Minibinder variants against a bacterial DUF4258 domain-containing protein

A lysine stood out at the binding site of this bacterial DUF4258 domain-containing protein. It projected from a helix beside a patch of isoleucines and paired with acidic side chains of the starting design, an 86-residue minibinder. All structures and outcomes described here were predicted by computation, and none was measured.

Target sequence: MSKNDPFFEILTLLNCTICVTVTYWEIITQIKHPIMKGQEKLVQETLSKPDEIRRSRSDPNVYLFYQFQRPKRWLCAIIRKLNGDGFLITTYPTDAIKEGEILWQK

Starting binder: NFDGENEDDETDEQKEADEKFFEVAEVILNEPSKFRAAEEAKELVKDLNKEDLDRIVRLMVGVLKIDNSATAIEVYEQLKEVRDAQ

Folding the sequences together gives this model.
Amino acid sequence: MSKNDPFFEILTLLNCTICVTVTYWEIITQIKHPIMKGQEKLVQETLSKPDEIRRSRSDPNVYLFYQFQRPKRWLCAIIRKLNGDGFLITTYPTDAIKEGEILWQK
Amino acid sequence: NFDGENEDDETDEQKEADEKFFEVAEVILNEPSKFRAAEEAKELVKDLNKEDLDRIVRLMVGVLKIDNSATAIEVYEQLKEVRDAQ
Repeated sequence: MSKNDPFFEILTLLNCTICVTVTYWEIITQIKHPIMKGQEKLVQETLSKPDEIRRSRSDPNVYLFYQFQRPKRWLCAIIRKLNGDGFLITTYPTDAIKEGEILWQK
Repeated sequence: NFDGENEDDETDEQKEADEKFFEVAEVILNEPSKFRAAEEAKELVKDLNKEDLDRIVRLMVGVLKIDNSATAIEVYEQLKEVRDAQ
């Protein structure tokens, strides 16, 4: 597969489409968040059907999507959205939702 | 442990530096010209302090294990030069 081959595409609840390439998914899962290996469907559900979306306090173009999994387990997917263009920055599991402005709750 | 390795304890500044690293990674993968990719990467990191830039340079070592293209190497070398010049 080419490094630019799409791995998945998903329309987010914020009405932007995220395309994640094979190589970029490898960068996320091999360099920063190995626990996310094999979890691409969960990331897609978090982006399309989140339980909560927060806006970053430090960058107004950054949004944190959270999906509840079980007590003390959330999936977080962080995107940059600017003028309808969306980009998955990173994703990881967490035991707590971080601070930020709540934009949407299920 | 469910807390991701780099994680809930990160400061807002560290999170911003990590976001810049991922943007640099995207530039490497999407910009076919190594010269343009290096210029874009330098623009992305231009306001980072030496500590944050050094963190990105160290993460780039990992990127080179996945993508050792001429573009990835050029970006890595150029970011090292920017860090070392600070």

The first mutant carried F22I in binder helix 1, where the phenylalanine lay against target Y24, I27, I28, I89, T90 and that lysine, K32. It ranked worse than the starting design, which was kept. No reliable binding pose emerged, but the shorter, branched isoleucine probably could not fill the space the ring had occupied.

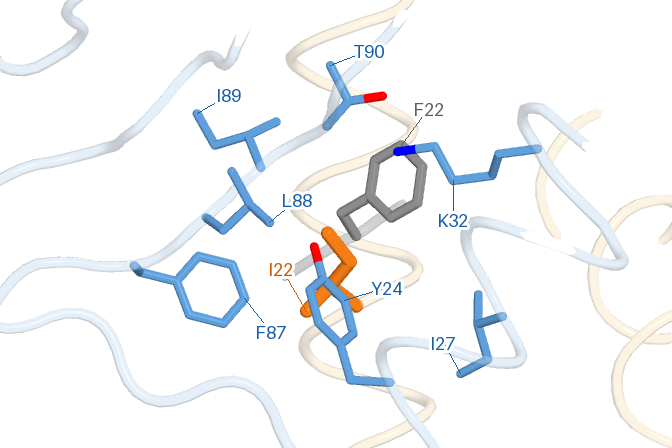
F22I near target Y24, I27, K32 and I89, with the old side chain gray, the new one orange and target residues blue. Throughout, dashed lines are the polar contacts of just the one model drawn; the text goes by what most predictions agree on, which may be fewer bonds.

D3A and E23M were then made together. Binder D3, in the N-terminal loop, had no lasting target contact, while E23 in helix 1 formed a salt bridge with target R80. Predicted affinity increased greatly, and this became the best design so far. A3 brushed target R70, and M23 lightly touched D59, V62 and I89. Binder K15 also gained contact with target Y92, and E16 a salt bridge with K98. Methionine may have suited this partly nonpolar surface, though neither mutation was tested alone.

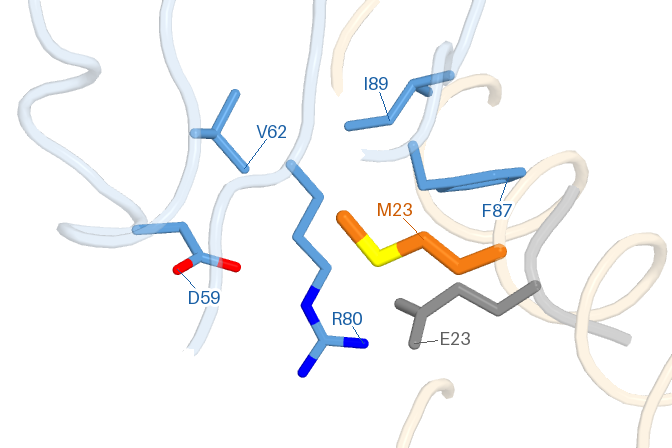
E23M with target D59, V62, R80, F87 and I89.

On that background, M23W replaced the methionine that grazed target D59, V62 and I89. The mutant scored far below its parent. Tryptophan found no stable contact, and the links from binder K15 to Y92 and E16 to K98 disappeared, suggesting that the rigid ring fitted poorly and shifted the helix.

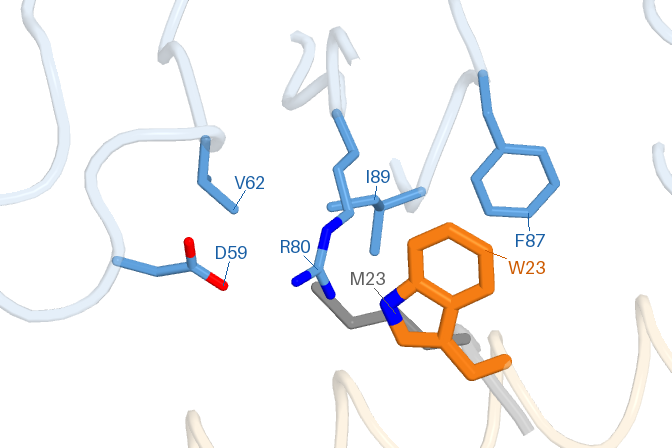
M23W with target D59, V62, R80, F87 and I89.

K20N changed a helix 1 lysine that only just reached target D59. The predicted loss was large. Asparagine made no lasting contact, and binder E16 lost target K98, although L29 gained K3. The lysine's positive charge may have mattered near the aspartate, since electrostatic attraction does not require tight packing.

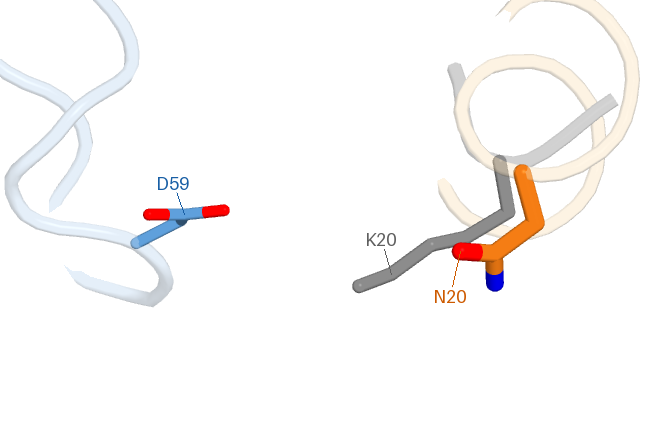
K20N beside target D59.

The next mutant combined D18N and G62R. Binder D18, in helix 1, formed a salt bridge with target K32, and G62, in helix 3, skimmed I31. The pair was computed to be strongly unfavorable. N18 still lay against K32 but without the salt bridge, while R62 contacted I31 and hydrogen-bonded to the backbone of target Q30 and I31. Binder L59 lost its contact with I31. Either the missing charge or the bulk of arginine could have been responsible.

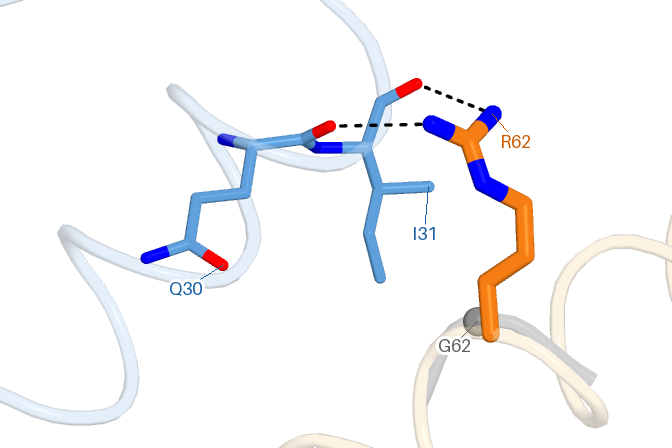
G62R with target Q30 and I31.

N1G and E16L altered the binder's first residue, which had no steady partner, and the helix 1 glutamate paired with target K98. Predicted affinity decreased sharply. G1 remained free, L16 only grazed target S58, and binder E19 also lost its salt bridge to K98. Leaving that lysine without either glutamate was the likelier cause, though N1G could not be excluded.

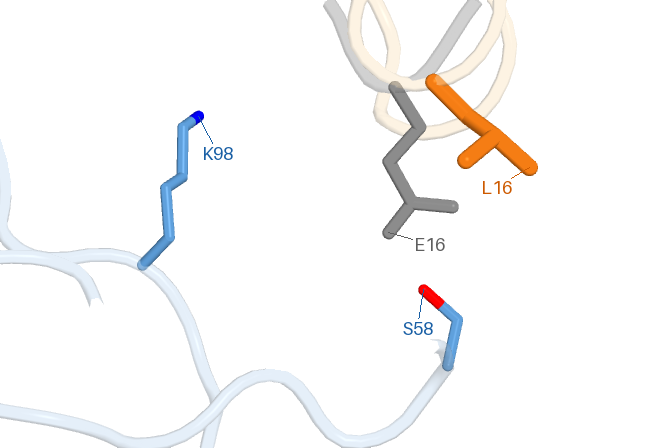
E16L with target S58 and K98.

A3E and N6D added acids to the N-terminal loop, where A3 brushed target R70 and N6 had no regular contact. The ranking was essentially unchanged, and neither mutation was kept. Neither acid engaged the target, although binder E7 gained contact with H33. Both positions probably faced mostly solvent.

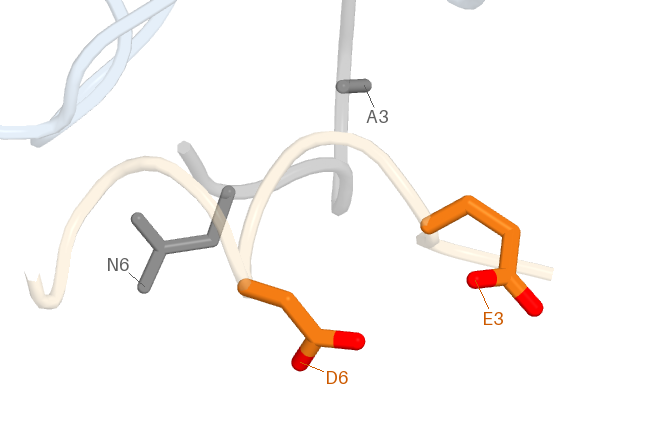
N6D and A3E, with the old binder laid onto the new pose and no target residue near enough to draw.

R55F removed a helix 3 arginine whose positive charge sat near target K32. The mutant ranked far worse than the best design so far. Phenylalanine made no lasting contact, and binder E10 lost its salt bridge to K32, while K15 traded target Y92 for a salt bridge with E99. Despite the apparent repulsion, arginine may have helped position the binder's acidic loop.

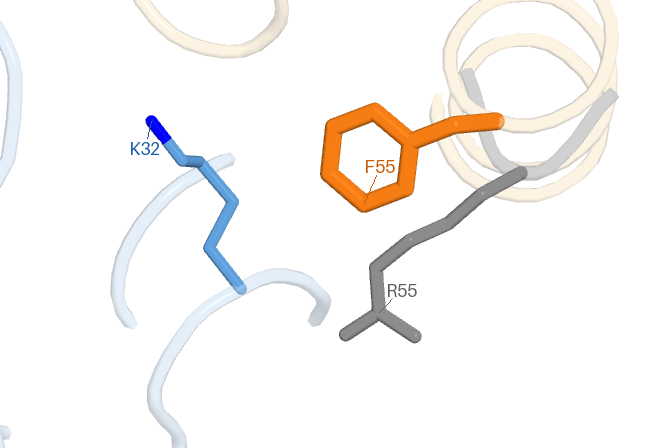
R55F beside target K32.

I28Y enlarged a helix 1 residue of the binder that scarcely reached target K3. The result was a large predicted loss. Tyrosine only skimmed target T23 and I27. Binder E26 gained a salt bridge with R80, but K15 and E16 lost Y92 and K98, so the larger ring may have tilted the helix.

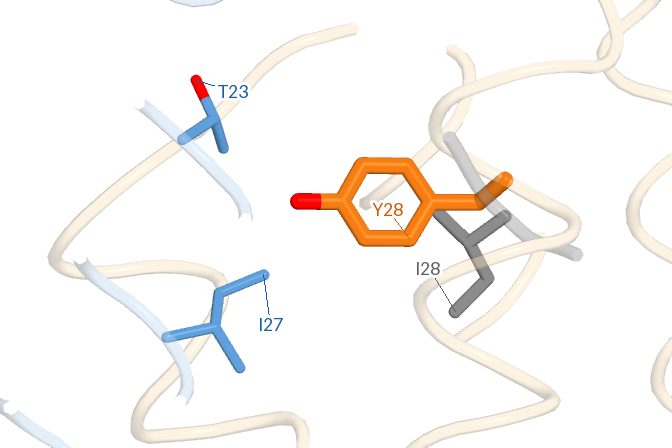
Binder I28Y with target T23 and I27.

E16K reversed the charge facing target K98, and M23F put a ring where methionine lightly met D59, V62 and I89. Together they scored far below the best design so far. F23 rested on I89, but K16 had no stable partner, and binder E19 lost target I78, I89 and K98. Repulsion from K98 and a poorly fitting ring were both plausible, in line with the earlier mutants at these positions.

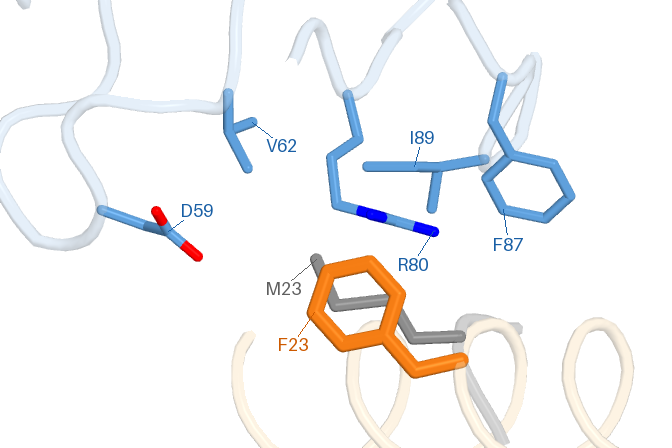
M23F with target D59, V62, R80, F87 and I89.

F2Y was paired with E19I. Binder F2, in the loop, contacted target I35, Q39, L42 and P93 and made a backbone hydrogen bond to R73. E19, in helix 1, lay on I78 and I89 and formed a salt bridge with K98. Predicted affinity stayed about level, and the pair was not carried forward. Y2 had no persistent contact, while I19 kept I89. The loop's contacts apparently added little, unless the two mutations offset each other.

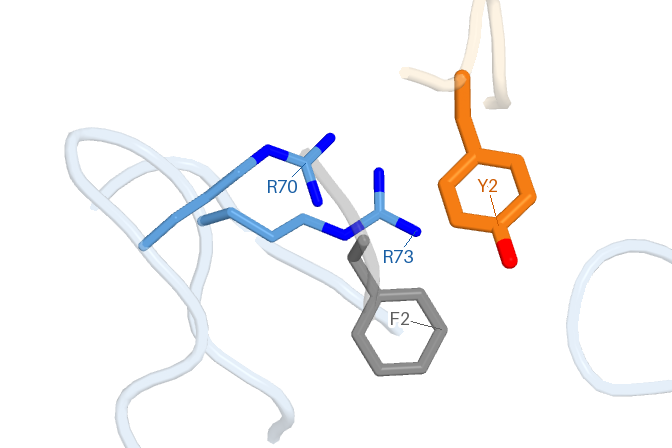
F2Y with target R70 and R73, the old binder laid onto the new pose.

G4K gave a side chain to a loop glycine that brushed target R70. The mutation was computed to be roughly neutral and was set aside. K4 formed a salt bridge with target D95, while binder D67 lost its own with target K3. An exposed ion pair on a flexible loop was probably worth little.

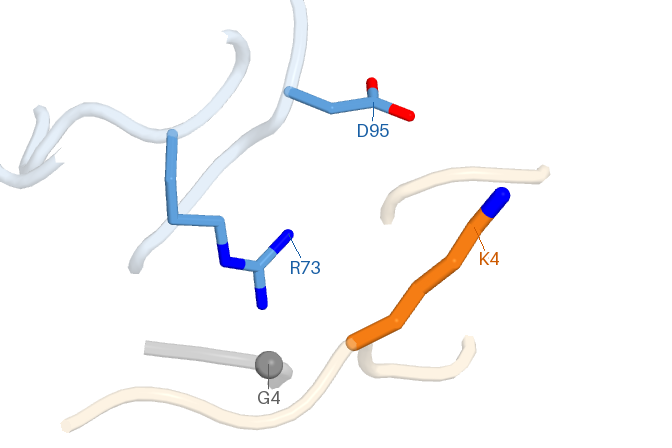
G4K with target R73 and D95, the old binder laid onto the new pose.

L29Y replaced a helix 1 leucine nestled against target T23 and Y24. It ranked far worse. Tyrosine lay on T21 and F87 instead, and farther along the helix binder E16 lost K98 and E19 lost I78. The ring seemed too large for the leucine's niche.

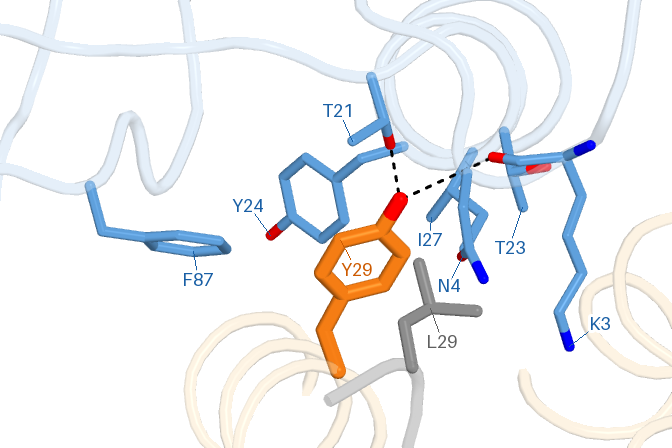
L29Y with target T21, T23, Y24 and F87.

E7R reversed the charge of a loop residue resting on target P93. There was no appreciable predicted gain or loss, so the glutamate stayed. Arginine just reached target R73, and the salt bridge from binder D67 to target K3 was lost. This part of the loop again appeared tolerant.

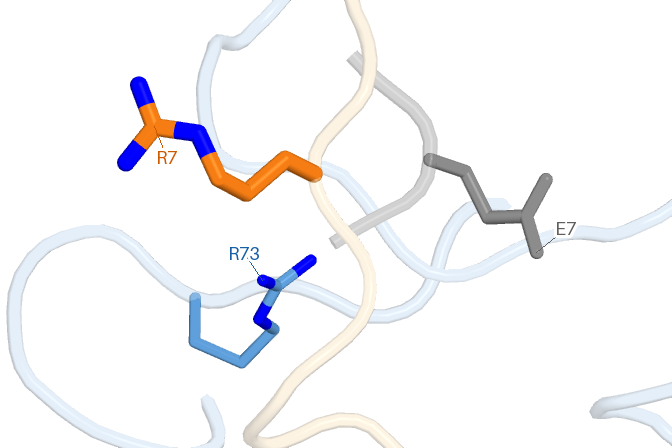
E7R beside target R73, the old binder laid onto the new pose.

E26H changed a helix 1 glutamate lying against target F87. The mutant scored above the best design so far and took its place. Histidine kept the F87 contact and binder M23 gained one with target R80, although F2 lost P93 and K15 lost Y92. A largely neutral aromatic ring was probably a better neighbor for phenylalanine than a carboxylate.

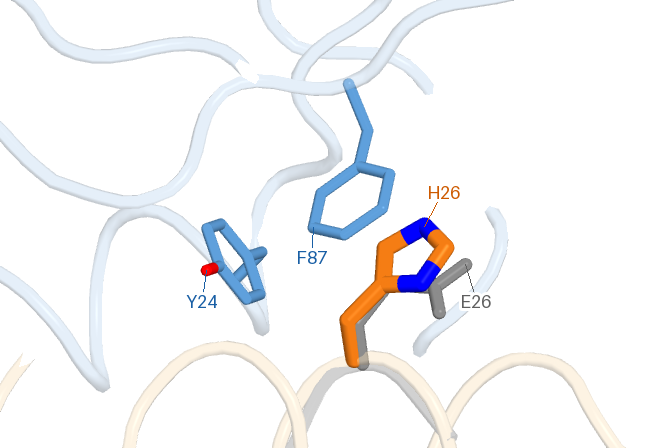
Binder E26H with target Y24 and F87.

With H26 in place, F22N removed the ring that contacted target I27, I28, K32, H33, I89 and T90, at a residue that also made a backbone hydrogen bond to Y24. Predicted affinity decreased. Asparagine kept the Y24 bond and the I89 contact, and added hydrogen bonds to T90 and the backbone of I89. As with isoleucine, the smaller side chain presumably could not replace the ring's broad nonpolar packing.

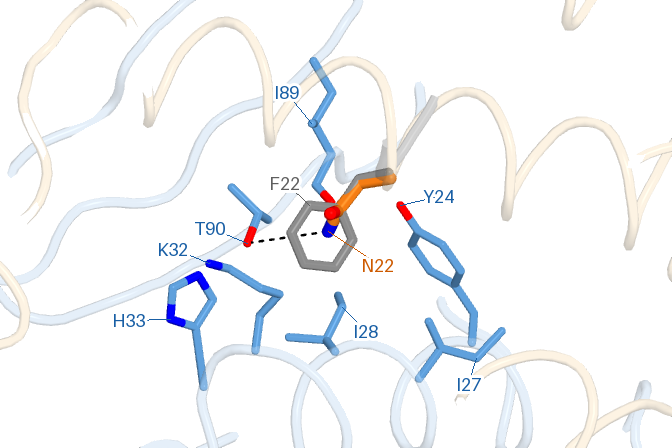
F22N with target Y24, I27, I28, K32, I89 and T90.

E19L and D52Q changed the glutamate that touched target I78, I89 and K98, along with a helix 3 aspartate that had no steady contact. The mutant ranked about the same and was not kept. L19 lightly met I78, I89 and T90, Q52 remained free, and binder E16 lost its bonds to S58 and K98. The K98 salt bridges were therefore unlikely to explain the earlier large losses on their own.

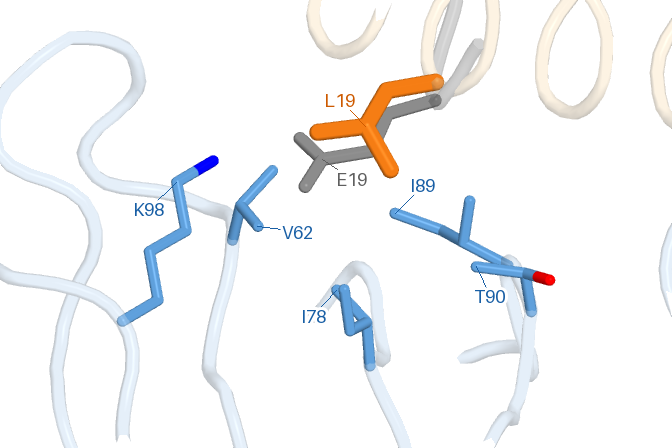
E19L with target V62, I78, I89, T90 and K98.

The best design overall carried D3A, E23M and E26H. It ranked far better than the start, and its interface was predicted with confidence.

Final binder: NFAGENEDDETDEQKEADEKFFMVAHVILNEPSKFRAAEEAKELVKDLNKEDLDRIVRLMVGVLKIDNSATAIEVYEQLKEVRDAQ

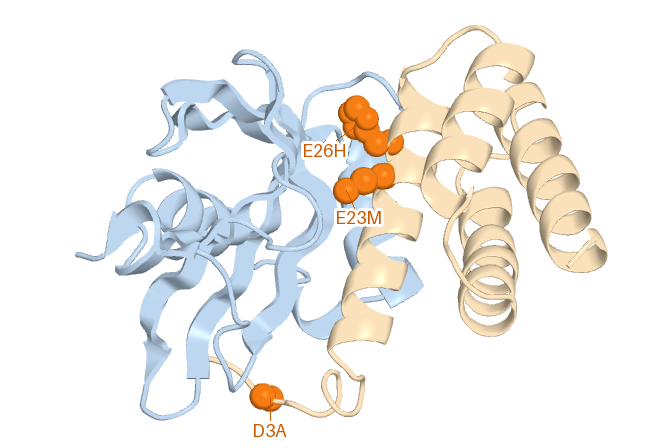
The whole final complex, with the target pale blue, the binder pale orange and the side chains that differ from the start as orange spheres.

The predictions favored a binder that laid nonpolar faces of helices 1 and 3 over target I27 and I31, using F21, F22, A25, L59, V63 and I66. Of these only F22 was varied, and its aromatic ring outranked both a branched and a polar replacement. Elsewhere on helix 1, they favored leucine at 29 against target T23 and Y24, isoleucine over tyrosine at 28, histidine at 26 against F87, and a flexible methionine at 23 between R80 and I89.

Around that core, the favored designs kept binder D18 and E10 near target K32, E16 near K98 and K20 near D59, along with R55 and G62, although E10 was never varied and the evidence for 16, 18 and 62 came from paired mutations. Position 19 and most tested positions in the N-terminal loop tolerated change. The changes to avoid, by these predictions, were bulky aromatics at 23, 28, 29 or 55, a smaller side chain at 22, and loss of the lysine at 20.